# Recognition of a Sel1 Repeat Protein by a Helical Minibinder

The target is a Sel1 repeat family protein from Morganellaceae, or possibly one domain of it. The binding site lies near its C-terminus, where a helical face adjoins β-strands and loops, and it mixes nonpolar side chains with many acidic ones. The binder has 82 residues and meets the site with its second and third helices.

Target sequence: MALPQYRISEKLSIILESIDKNEKLDIFTFKQAIKDADVVQEEPIKLMLKALAYGAYQDNSSALKYFERALKYQNAQVVKNYITYLSRTFQFELYLKESIRLANQYNDKYITFLGRNVSYNFSDIKNASLLADKLVKLYSNVDYEEFPILDFSQNINELEVFMSASAISESDAKWIISKAYEIAANHKIMCVSTEFYTSPDKRETAIIFYVKSDDNDVISDMDIEIACNLSIREDLSQMDITAWFKSSDGLKRSGDMLL

Starting binder: DDDIEELIEEIIEALADSDDDDDDDDDDDFDDIMVLLRRYVRELQKEQARADRVKDRGEESREEIAEPYKRLFQLIRELLKR

Computed backbone of the complex, before any changes:
Amino acid sequence: MALPQYRISEKLSIILESIDKNEKLDIFTFKQAIKDADVVQEEPIKLMLKALAYGAYQDNSSALKYFERALKYQNAQVVKNYITYLSRTFQFELYLKESIRLANQYNDKYITFLGRNVSYNFSDIKNASLLADKLVKLYSNVDYEEFPILDFSQNINELEVFMSASAISESDAKWIISKAYEIAANHKIMCVSTEFYTSPDKRETAIIFYVKSDDNDVISDMDIEIACNLSIREDLSQMDITAWFKSSDGLKRSGDMLL
Amino acid sequence: DDDIEELIEEIIEALADSDDDDDDDDDDDFDDIMVLLRRYVRELQKEQARADRVKDRGEESREEIAEPYKRLFQLIRELLKR
């Protein structure tokens, strides 16, 4: 978001691109970004801009300290940038934890929506259900034909059916998902959505990870890597559970299910 | 698909030959099996793309893709036991 508006927006774009590409911002651009942040009068935005500049400079410790300070001001824009930063730097344990925590603290439609979807993508059915209910309550009049994004009941049911059919525990599902995110991160690829598949006869279950890549060679390597990781665990090897990756390019650009 | 079944048979034969020999070419056998596994996954990607083009049959196409991926896991599990 641009604040004030065009100069910071232009420099923020450079900072965010550095973070997205995992490329360290050069020292002169970093120092200028800190200097530009210092003239911002709104303290939570100043701190957020410093956090992002440090993140682009690949100083995660400082980035997190500035985000922590900025978060004390209860500013929704800070929250959105913090969660995005965690995602783009592949800090998935913190990403999941903080998305849920902040979705519970804020009565903001987007923050709640993000927490619901992140919870679902990590098979956290309790938090996905709770945040789905909270999101509905943030709307004055709920009409699922007007706001189909609010009806998460089919997603929750699909995850319930998957957990029952696969017989894996929630912690084992989270372990598989964490391994998939780690594999994708090693290739510098974001996982953007999770599908929990159960066959009609309930004999086959799978977790499908949608990734921001159309490179079939890399996706092929990731498929082999997740198969290797699951095969190491003998207890999972005896279950009818598989996992693979798929390009997110085939997903519709509806805001319903994509993060 | 006939190409997928042929690759499975080649991988199974390669695993059996590798298990037979404690000779000096274990690294070469592993690399050969990995090449076959990568080819197998590429065929699965082609089948997935074909299935996506007939999206009205989406649930049936997931079922057709899930079984070959289960087979991939089985082959990799056999490879890693060595």
């Amino acid at each position: 978001m641009a604040l004030p508006q065009y100069r910071i927006s232009e420099k923020l774009s450079i900072i965010l691109e550095s973070i997205d590409k995992n490329e360290k911002l050069d020292i002169f651009t970093f120092k200028q970004a800190i200097k530009d942040a210092d003239v911002v009068q709104e303290e939570p935005i100043k701190l957020m801009l410093k956090a992002l500049a440090y993140g682009a400079y690949q100083d995660n410790s400082s980035a997190l300290k500035y985000f922590e300070r900025a978060l004390k001001y209860q500013n929704a824009q800070v929250v959105k940038n913090y969660i995005t930063y965690l995602s783009r730097t592949f800090q998935f344990e913190l990403y999941l934890k903080e998305s849920i925590r902040l979705a519970n603290q804020y009565n903001d439609k987007y923050i709640t929506f993000l927490g619901r979807n992140v919870s679902y993508n990590f098979s956290d059915i309790k938090n996905a259900s709770l945040l789905a209910d909270k999101l509905v309550k943030l709307y004055s009049n709920v009409d699922y034909e007007e706001f189909p994004i609010l009806d998460f009941s089919q997603n929750i049911n699909e995850l319930e059916v998957f957990m029952s059919a696969s017989a894996i525990s929630e912690s084992d599902a989270k372990w598989i998902i964490s391994k998939a995110y780690e594999i994708a991160a090693n290739h510098k690829i974001m996982c953007v959505s999770t599908e929990f598949y159960t066959s009609p006869d309930k004999r086959e279950t799978a977790i499908i990870f949608y990734v921001k890549s159309d490179d079939n060679d890399v996706i092929s390597d990731m498929d082999i890597e997740i198969a290797c990781n699951l095969s190491i665990r003998e207890d999972l090897s005896q279950m009818d559970i598989t996992a693979w990756f798929k390009s997110s390019d085939g997903l519709k650009r509806s805001g319903d299910m994509l993060l | 698909d006939d190409d997928i079944e042929e690759l499975i048979e080649e991988i199974i034969e390669a695993l059996a030959d590798s298990d037979d020999d404690d000779d000096d070419d274990d690294d070469d056998d592993f690399d050969d099996i990995m090449v076959l596994l990568r080819r197998y996954v590429r065929e699965l990607q082609k089948e997935q793309a074909r299935a996506d083009r007939v999206k009205d049959r989406g649930e049936e196409s997931r079922e057709e893709i899930a079984e070959p991926y289960k087979r991939l896991f089985q082959l990799i599990r056999e490879l890693l036991k060595r």

All structures and outcomes here are computed predictions, with no affinity measurements behind them. Each mutant is made from the template, the best design so far, and compared with it. Residues numbered up to 82 belong to the binder, and those from 195 upward to the target.

## 1. Position 73

The edit is leucine in place of Phe73, whose ring in helix 3 lies against the target's Ala227, Leu230, Thr242 and Ala243. The score is essentially unchanged, and the template stays. Leucine keeps Ala227 and Leu230 and touches Ser231, but no longer reaches the strand residues. A smaller hydrophobic group apparently suffices in this setting.

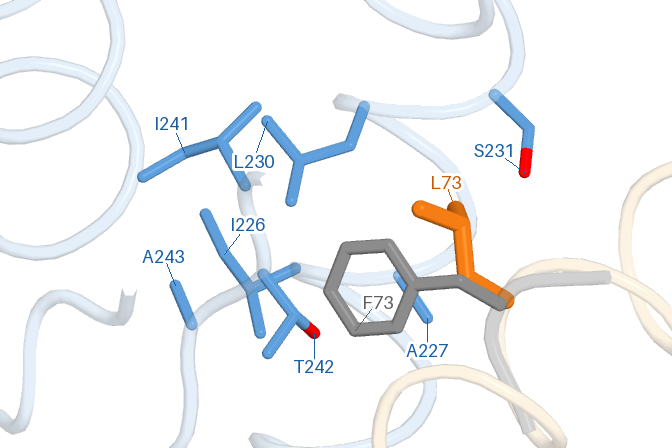
Leucine in place of Phe73 near Ala227, Leu230 and Thr242, with the old side chain gray, the new one orange and target residues blue. Dashes in these pictures mark polar contacts in a single prediction; some don't hold up in repeat predictions, and the text doesn't count them.

## 2. Positions 63 and 77

This mutant has tryptophan in place of Glu63 and lysine in place of Arg77. Glu63 rests on Pro200 and hydrogen-bonds through its backbone to Tyr197; Arg77 lies along Ser231 and Ser237, bonding to the latter's backbone. Predicted binding is worse. Trp63 finds no lasting partner, Lys77 only grazes the serines, and the binder's Arg62 loses its salt bridge to Glu195. Lysine may be a poor substitute for arginine's longer reach, but either edit could be responsible.

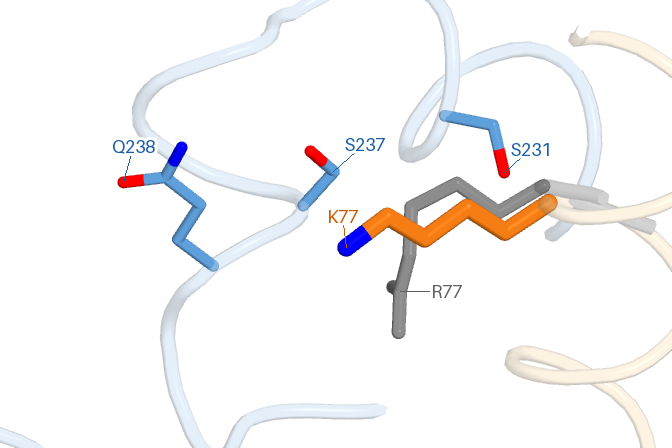
Lysine in place of Arg77, beside Ser231 and Ser237.

## 3. Position 49

Helix 2 receives lysine in place of Ala49, which has no steady contact with the target. The mutant scores level with the template and is not kept. Lys49 reaches Asn216 and hydrogen-bonds to it, while the binder's Gln45 shifts from that residue's backbone to Asp223 and the backbone of Phe245. An exposed polar bond may gain little because water offers similar partners.

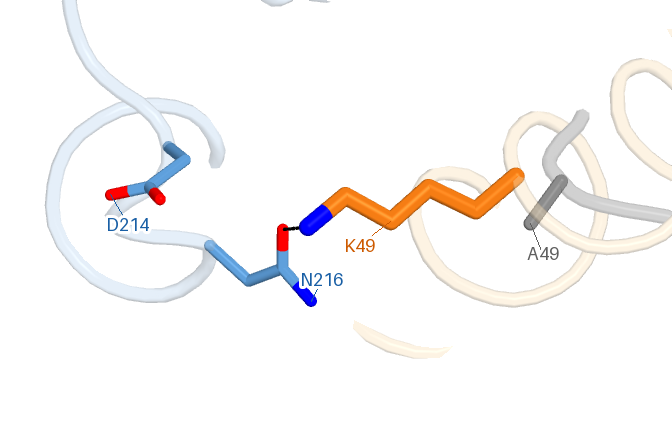
Lysine in place of Ala49, with Asp214 and Asn216.

## 4. Positions 55 and 59

Alanine goes in place of both Lys55, a loop residue with no stable target contact, and Glu59, which leans on Pro200. No real difference in binding is predicted, so the template stands. Neither alanine engages the target, and the binder's Gln48 loses its hydrogen bond to Trp244. Both original side chains seem dispensable here.

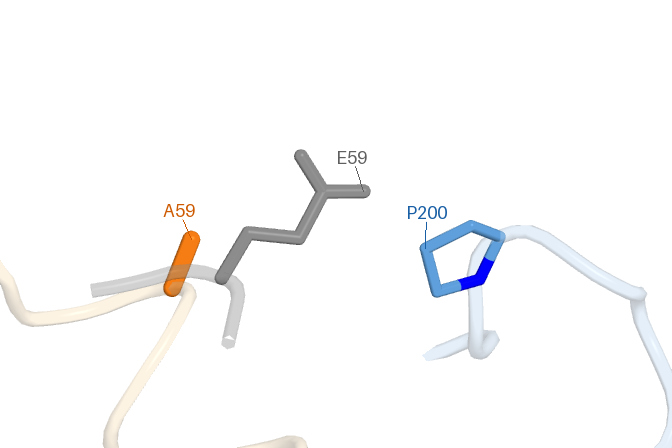
Alanine in place of Glu59, near Pro200.

## 5. Positions 66, 69 and 70

The edits are valine in place of Ala66, glutamate in place of Tyr69 and threonine in place of Lys70. Ala66 and Tyr69 both sit against Trp244, Tyr69 also hydrogen-bonds to Asp223, and Lys70 forms a salt bridge with Asp240. This mutant is far inferior by the score, and no reliable bound arrangement emerges. Plausibly, valine crowds a tight spot, glutamate repels Asp223 and threonine forfeits the charge pair, though their shares cannot be separated.

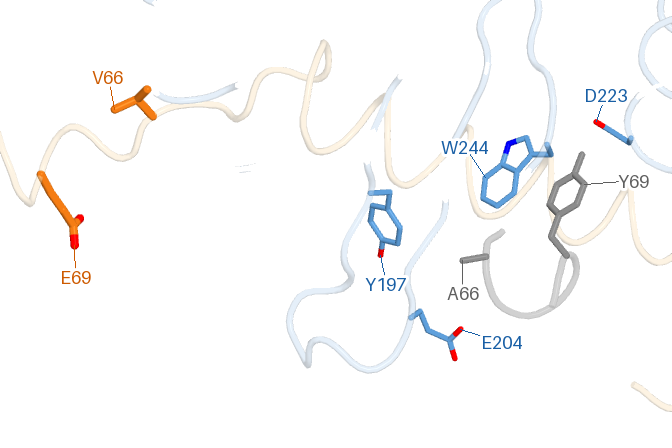
Valine in place of Ala66 and glutamate in place of Tyr69, overlaid on the template's pose near Asp223 and Trp244.

## 6. Positions 62, 76 and 77

Here tyrosine is in place of Arg62, tryptophan in place of Ile76 and glycine in place of Arg77. Arg62 pairs with Glu195 and touches Tyr197, Ile208 and Tyr210; Ile76 covers Ile224, Ala227 and Cys228; Arg77 holds Ser231 and Ser237. The combination is predicted to bind worse. Tyr62 gains Trp244 and Lys246, and Trp76 keeps isoleucine's partners, but Gly77 gives up Ser237. Glycine also tends to destabilize helices, making it a reasonable but unproven suspect.

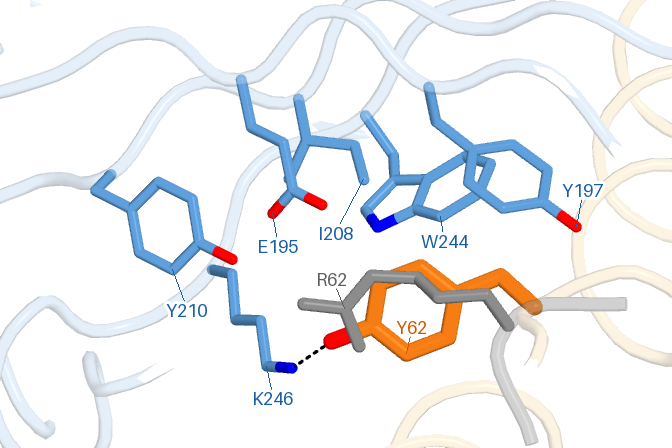
Tyrosine in place of Arg62, among Glu195, Tyr197, Ile208, Trp244 and Lys246.

## 7. Position 52

The single edit is methionine in place of Asp52, the helix 2 residue that forms a salt bridge with Lys246. The result is inferior by the score, and the binder cannot be placed with confidence. Methionine has no charge to offer the lysine, so this ion pair probably helps to position helix 2.

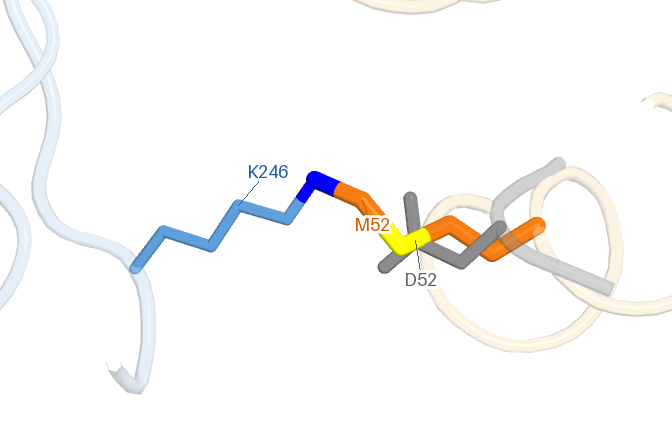
Methionine in place of Asp52, beside Lys246.

## 8. Positions 41 and 45

This mutant carries glutamine in place of Val41 and isoleucine in place of Gln45. Val41 nestles against Ser220, Asp223 and Ile224, and Gln45 hydrogen-bonds to the backbone of Asn216. Binding is predicted to be worse, with the docking left uncertain. The pair puts a longer polar group at a close packing site and removes a hydrogen-bonding group nearby; either mismatch might explain the loss.

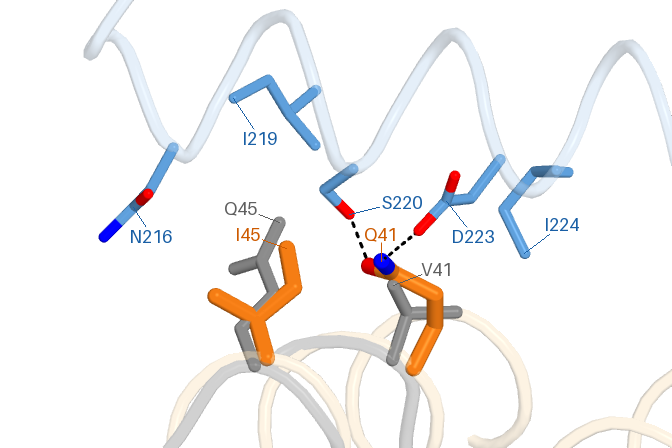
Glutamine in place of Val41 and isoleucine in place of Gln45, with Asn216, Ser220, Asp223 and Ile224.

## 9. Positions 62 and 63

Leucine is put in place of Arg62, the partner of Glu195, and arginine in place of Glu63, which touches Tyr197 and Pro200. The two designs score about equally, and the template is retained. Leu62 contacts only Tyr197, but Arg63 forms a salt bridge with Asp201 and the binder's Arg57 takes over Glu195. These new pairings may offset what is lost.

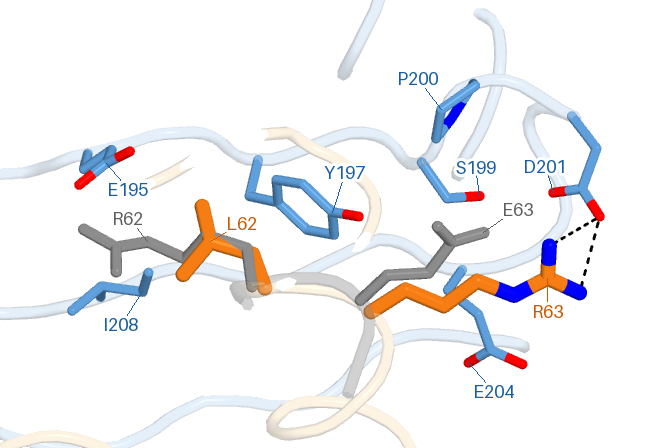
Leucine in place of Arg62 and arginine in place of Glu63, near Glu195, Tyr197 and Asp201.

## 10. Position 37

The edit is alanine in place of Leu37, a helix 2 residue that only brushes Ile224. The mutant is superior by the score and becomes the template. Ala37 is just as marginal a contact, but Phe73 now touches Ile226, and Gln45 bonds to Asp223 and the backbone of Phe245. Less bulk may let the helices settle differently. However, Gln45 makes the same shift in mutant 3 without benefit, so the contacts do not fully explain the gain.

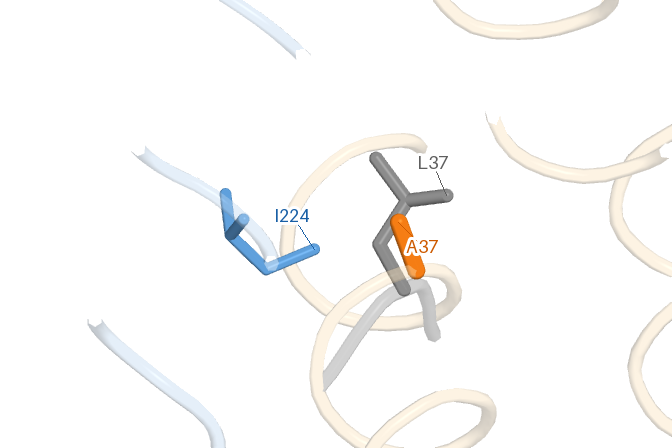
Alanine in place of Leu37, near Ile224.

## 11. Positions 73 and 76

The edits are leucine in place of Phe73, which spans the target's helix and adjacent strand, and methionine in place of Ile76, which rests on Ala227 and Cys228. Together they are predicted to bind worse. Leu73 again loses Thr242 and Ala243, and Met76 makes only glancing contact. Since leucine alone is neutral in the earlier template, the flexible methionine, or loosening both neighbors at once, is the likelier cause.

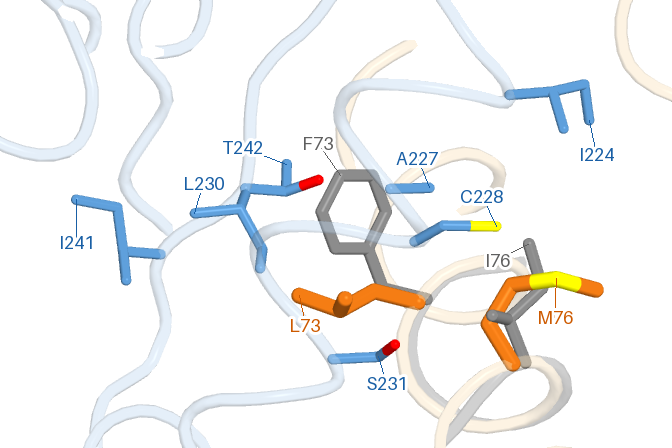
Leucine in place of Phe73 and methionine in place of Ile76, with Ala227, Cys228, Leu230 and Thr242.

## 12. Positions 62, 69 and 76

This mutant has glutamine in place of Arg62, phenylalanine in place of Tyr69 and methionine in place of Ile76. The old residues supply the Glu195 salt bridge, a hydrogen bond to Asp223 and packing on Ala227 and Cys228, respectively. By the score, the mutant is inferior. Gln62 hydrogen-bonds to Glu195, Phe69 keeps its packing but lacks the bonding hydroxyl, and Met76 retains isoleucine's contacts. Gln45 and Gln48 also lose their hydrogen bonds, so weakened polar contacts may be the cause.

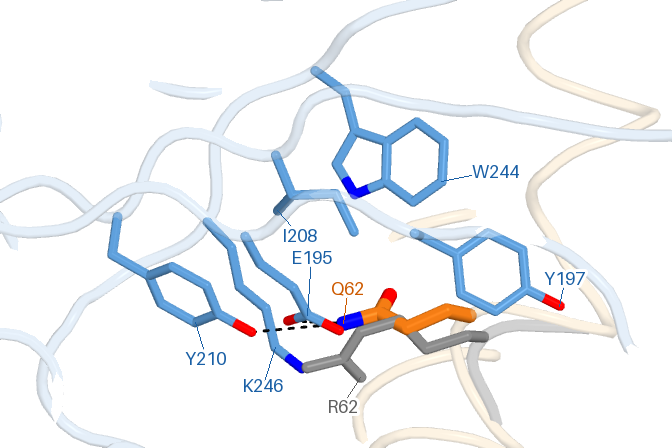
Glutamine in place of Arg62, with Glu195, Tyr197, Ile208 and Tyr210.

## 13. Position 62

Glutamine in place of Arg62 now stands alone, changing the residue that meets Glu195, Tyr197, Ile208 and Tyr210. Predicted binding is worse. Gln62 keeps these partners, though without a salt bridge, while Gln45 again releases Asp223 and Phe245, and Gln48 its bond to Trp244. This edit could thus account for the preceding result, perhaps by disturbing helix 2 more than through the lost charge.

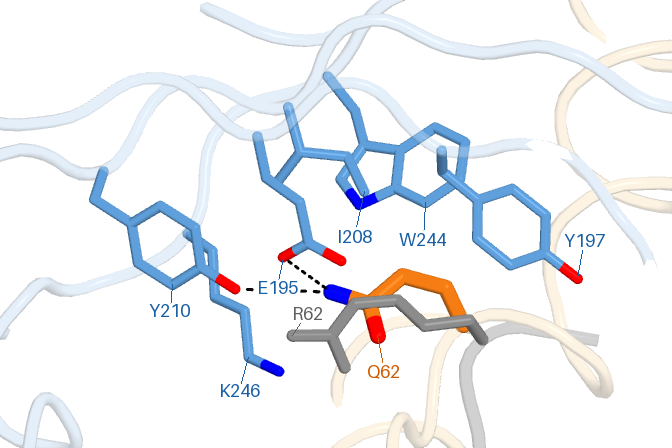
Glutamine in place of Arg62 as a single edit, near Glu195, Tyr197 and Tyr210.

## 14. Positions 49, 63 and 80

The edits are lysine in place of Ala49, glutamine in place of Glu63 and phenylalanine in place of Leu80. Ala49 has no steady partner, Glu63 touches Pro200 and Leu80 touches Cys228. This mutant is predicted to bind better, and all three edits enter the template. Phe80 spreads over Cys228, Ser231 and Ile232, and Lys49 bonds to Asn216 and the backbone of Asp214. Gln63 makes little contact but removes a negative charge beside an acidic loop. Broader nonpolar burial and better charge balance may both contribute; neither is tested separately.

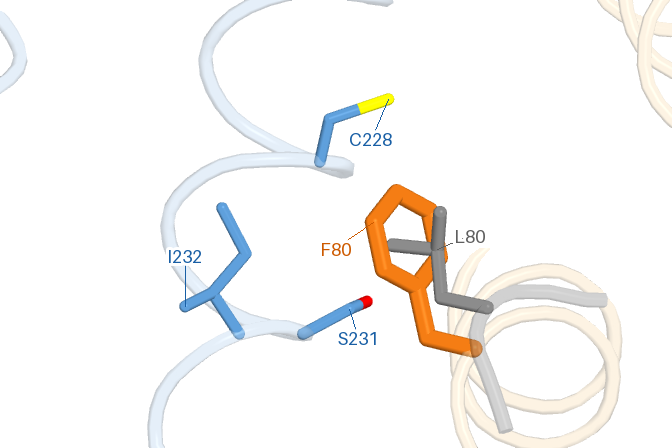
Phenylalanine in place of Leu80, with Cys228, Ser231 and Ile232.

## 15. Positions 45 and 69

Aspartate goes in place of Gln45 and phenylalanine in place of Tyr69. Both old residues hydrogen-bond to Asp223, and Gln45 also reaches Ile219 and the backbone of Phe245. The pair proves inferior by the score. Asp45 bonds to Ser220 but brings its charge close to Asp223, while Phe69 keeps only the packing on Asp223 and Trp244. The target's carboxylate probably suffers from exchanging its donors for a repelling neighbor.

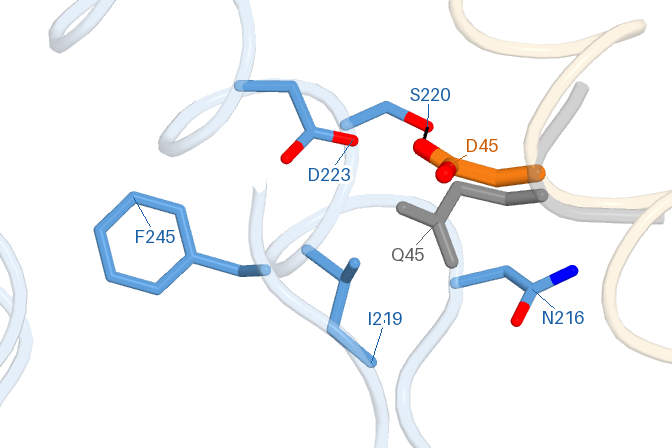
Aspartate in place of Gln45, near Ser220, Asp223 and Phe245.

## 16. Positions 48 and 67

This mutant has methionine in place of Gln48, which bonds to Trp244 and touches Lys246, and arginine in place of Glu67, which sits near the like-charged Glu204. It is superior by the score, and both edits are carried forward. Met48 lies against Trp244 and Lys246, Arg67 rests on Glu204 without a salt bridge, and Gln63 now hydrogen-bonds to Asp201 and Glu204. Covering the indole and relieving repulsion are both plausible benefits, but the credit cannot be divided.

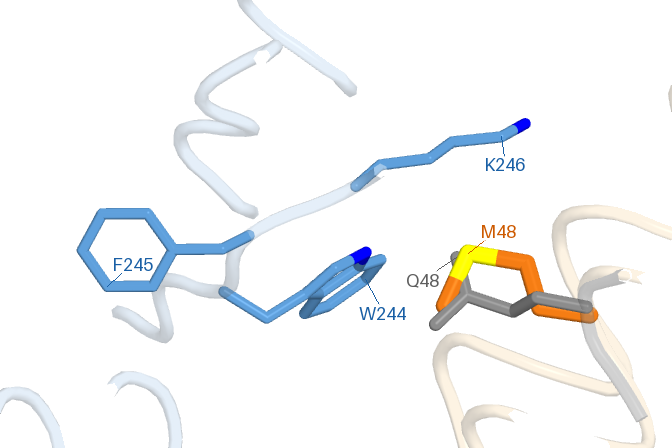
Methionine in place of Gln48, beside Trp244 and Lys246.

## 17. Position 62

The edit is glutamate in place of Arg62, which in this template pairs with Glu195 and touches Tyr197. Predicted binding hardly changes, and arginine stays. Glu62 keeps Tyr197 but sets a like charge beside Glu195. The salt bridge therefore seems inessential here, and the contacts leave unclear why glutamate is tolerated when glutamine in an earlier template is not.

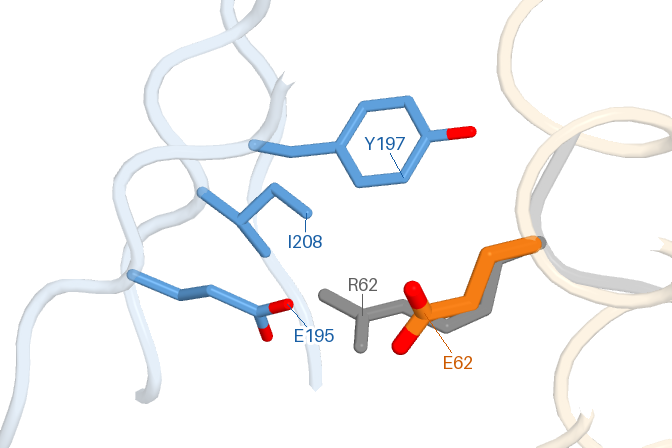
Glutamate in place of Arg62, with Glu195, Tyr197 and Ile208.

## The resulting design and the target's preferences

The best design is mutant 16, which differs from the start by Ala37, Met48, Lys49, Gln63, Arg67 and Phe80. It is far superior to the starting binder by the score, and its interface is predicted with confidence.

Final binder: DDDIEELIEEIIEALADSDDDDDDDDDDDFDDIMVLARRYVRELQKEMKRADRVKDRGEESRQEIARPYKRLFQLIRELFKR

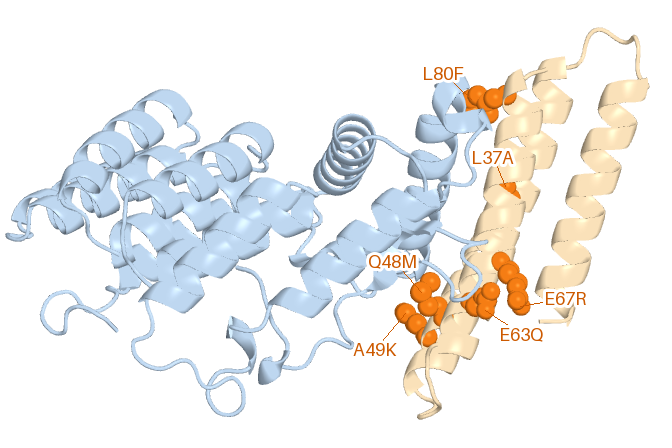
The final complex, with the target pale blue, the binder pale orange and side chains that differ from the start as orange spheres.

The predictions favor nonpolar side chains along the target's helix from Ile224 to Ile232: compact Val41 and Ile76, aromatic Phe73 and Phe80, and a small residue at the marginal position 37. Around Trp244 they favor Met48, a small Ala66 and the ring of Tyr69. The preferred polar contacts are hydrogen-bond donors at 45 and 69 for Asp223, an acid at 52 for Lys246, lysine at 70 for Asp240 and arginine at 77 beside Ser237. Neutral or basic residues at 63 and 67 appear to suit the acidic loop bearing Asp201 and Glu204. Many of these preferences rest on combined edits, while positions 49, 55, 59 and, less consistently, 62 allow some variation.

The modelled results argue against removing the charge at 52, placing acids beside Asp223, putting glutamine at 62, shortening Arg77 and loosening the packing at 73 and 76 together.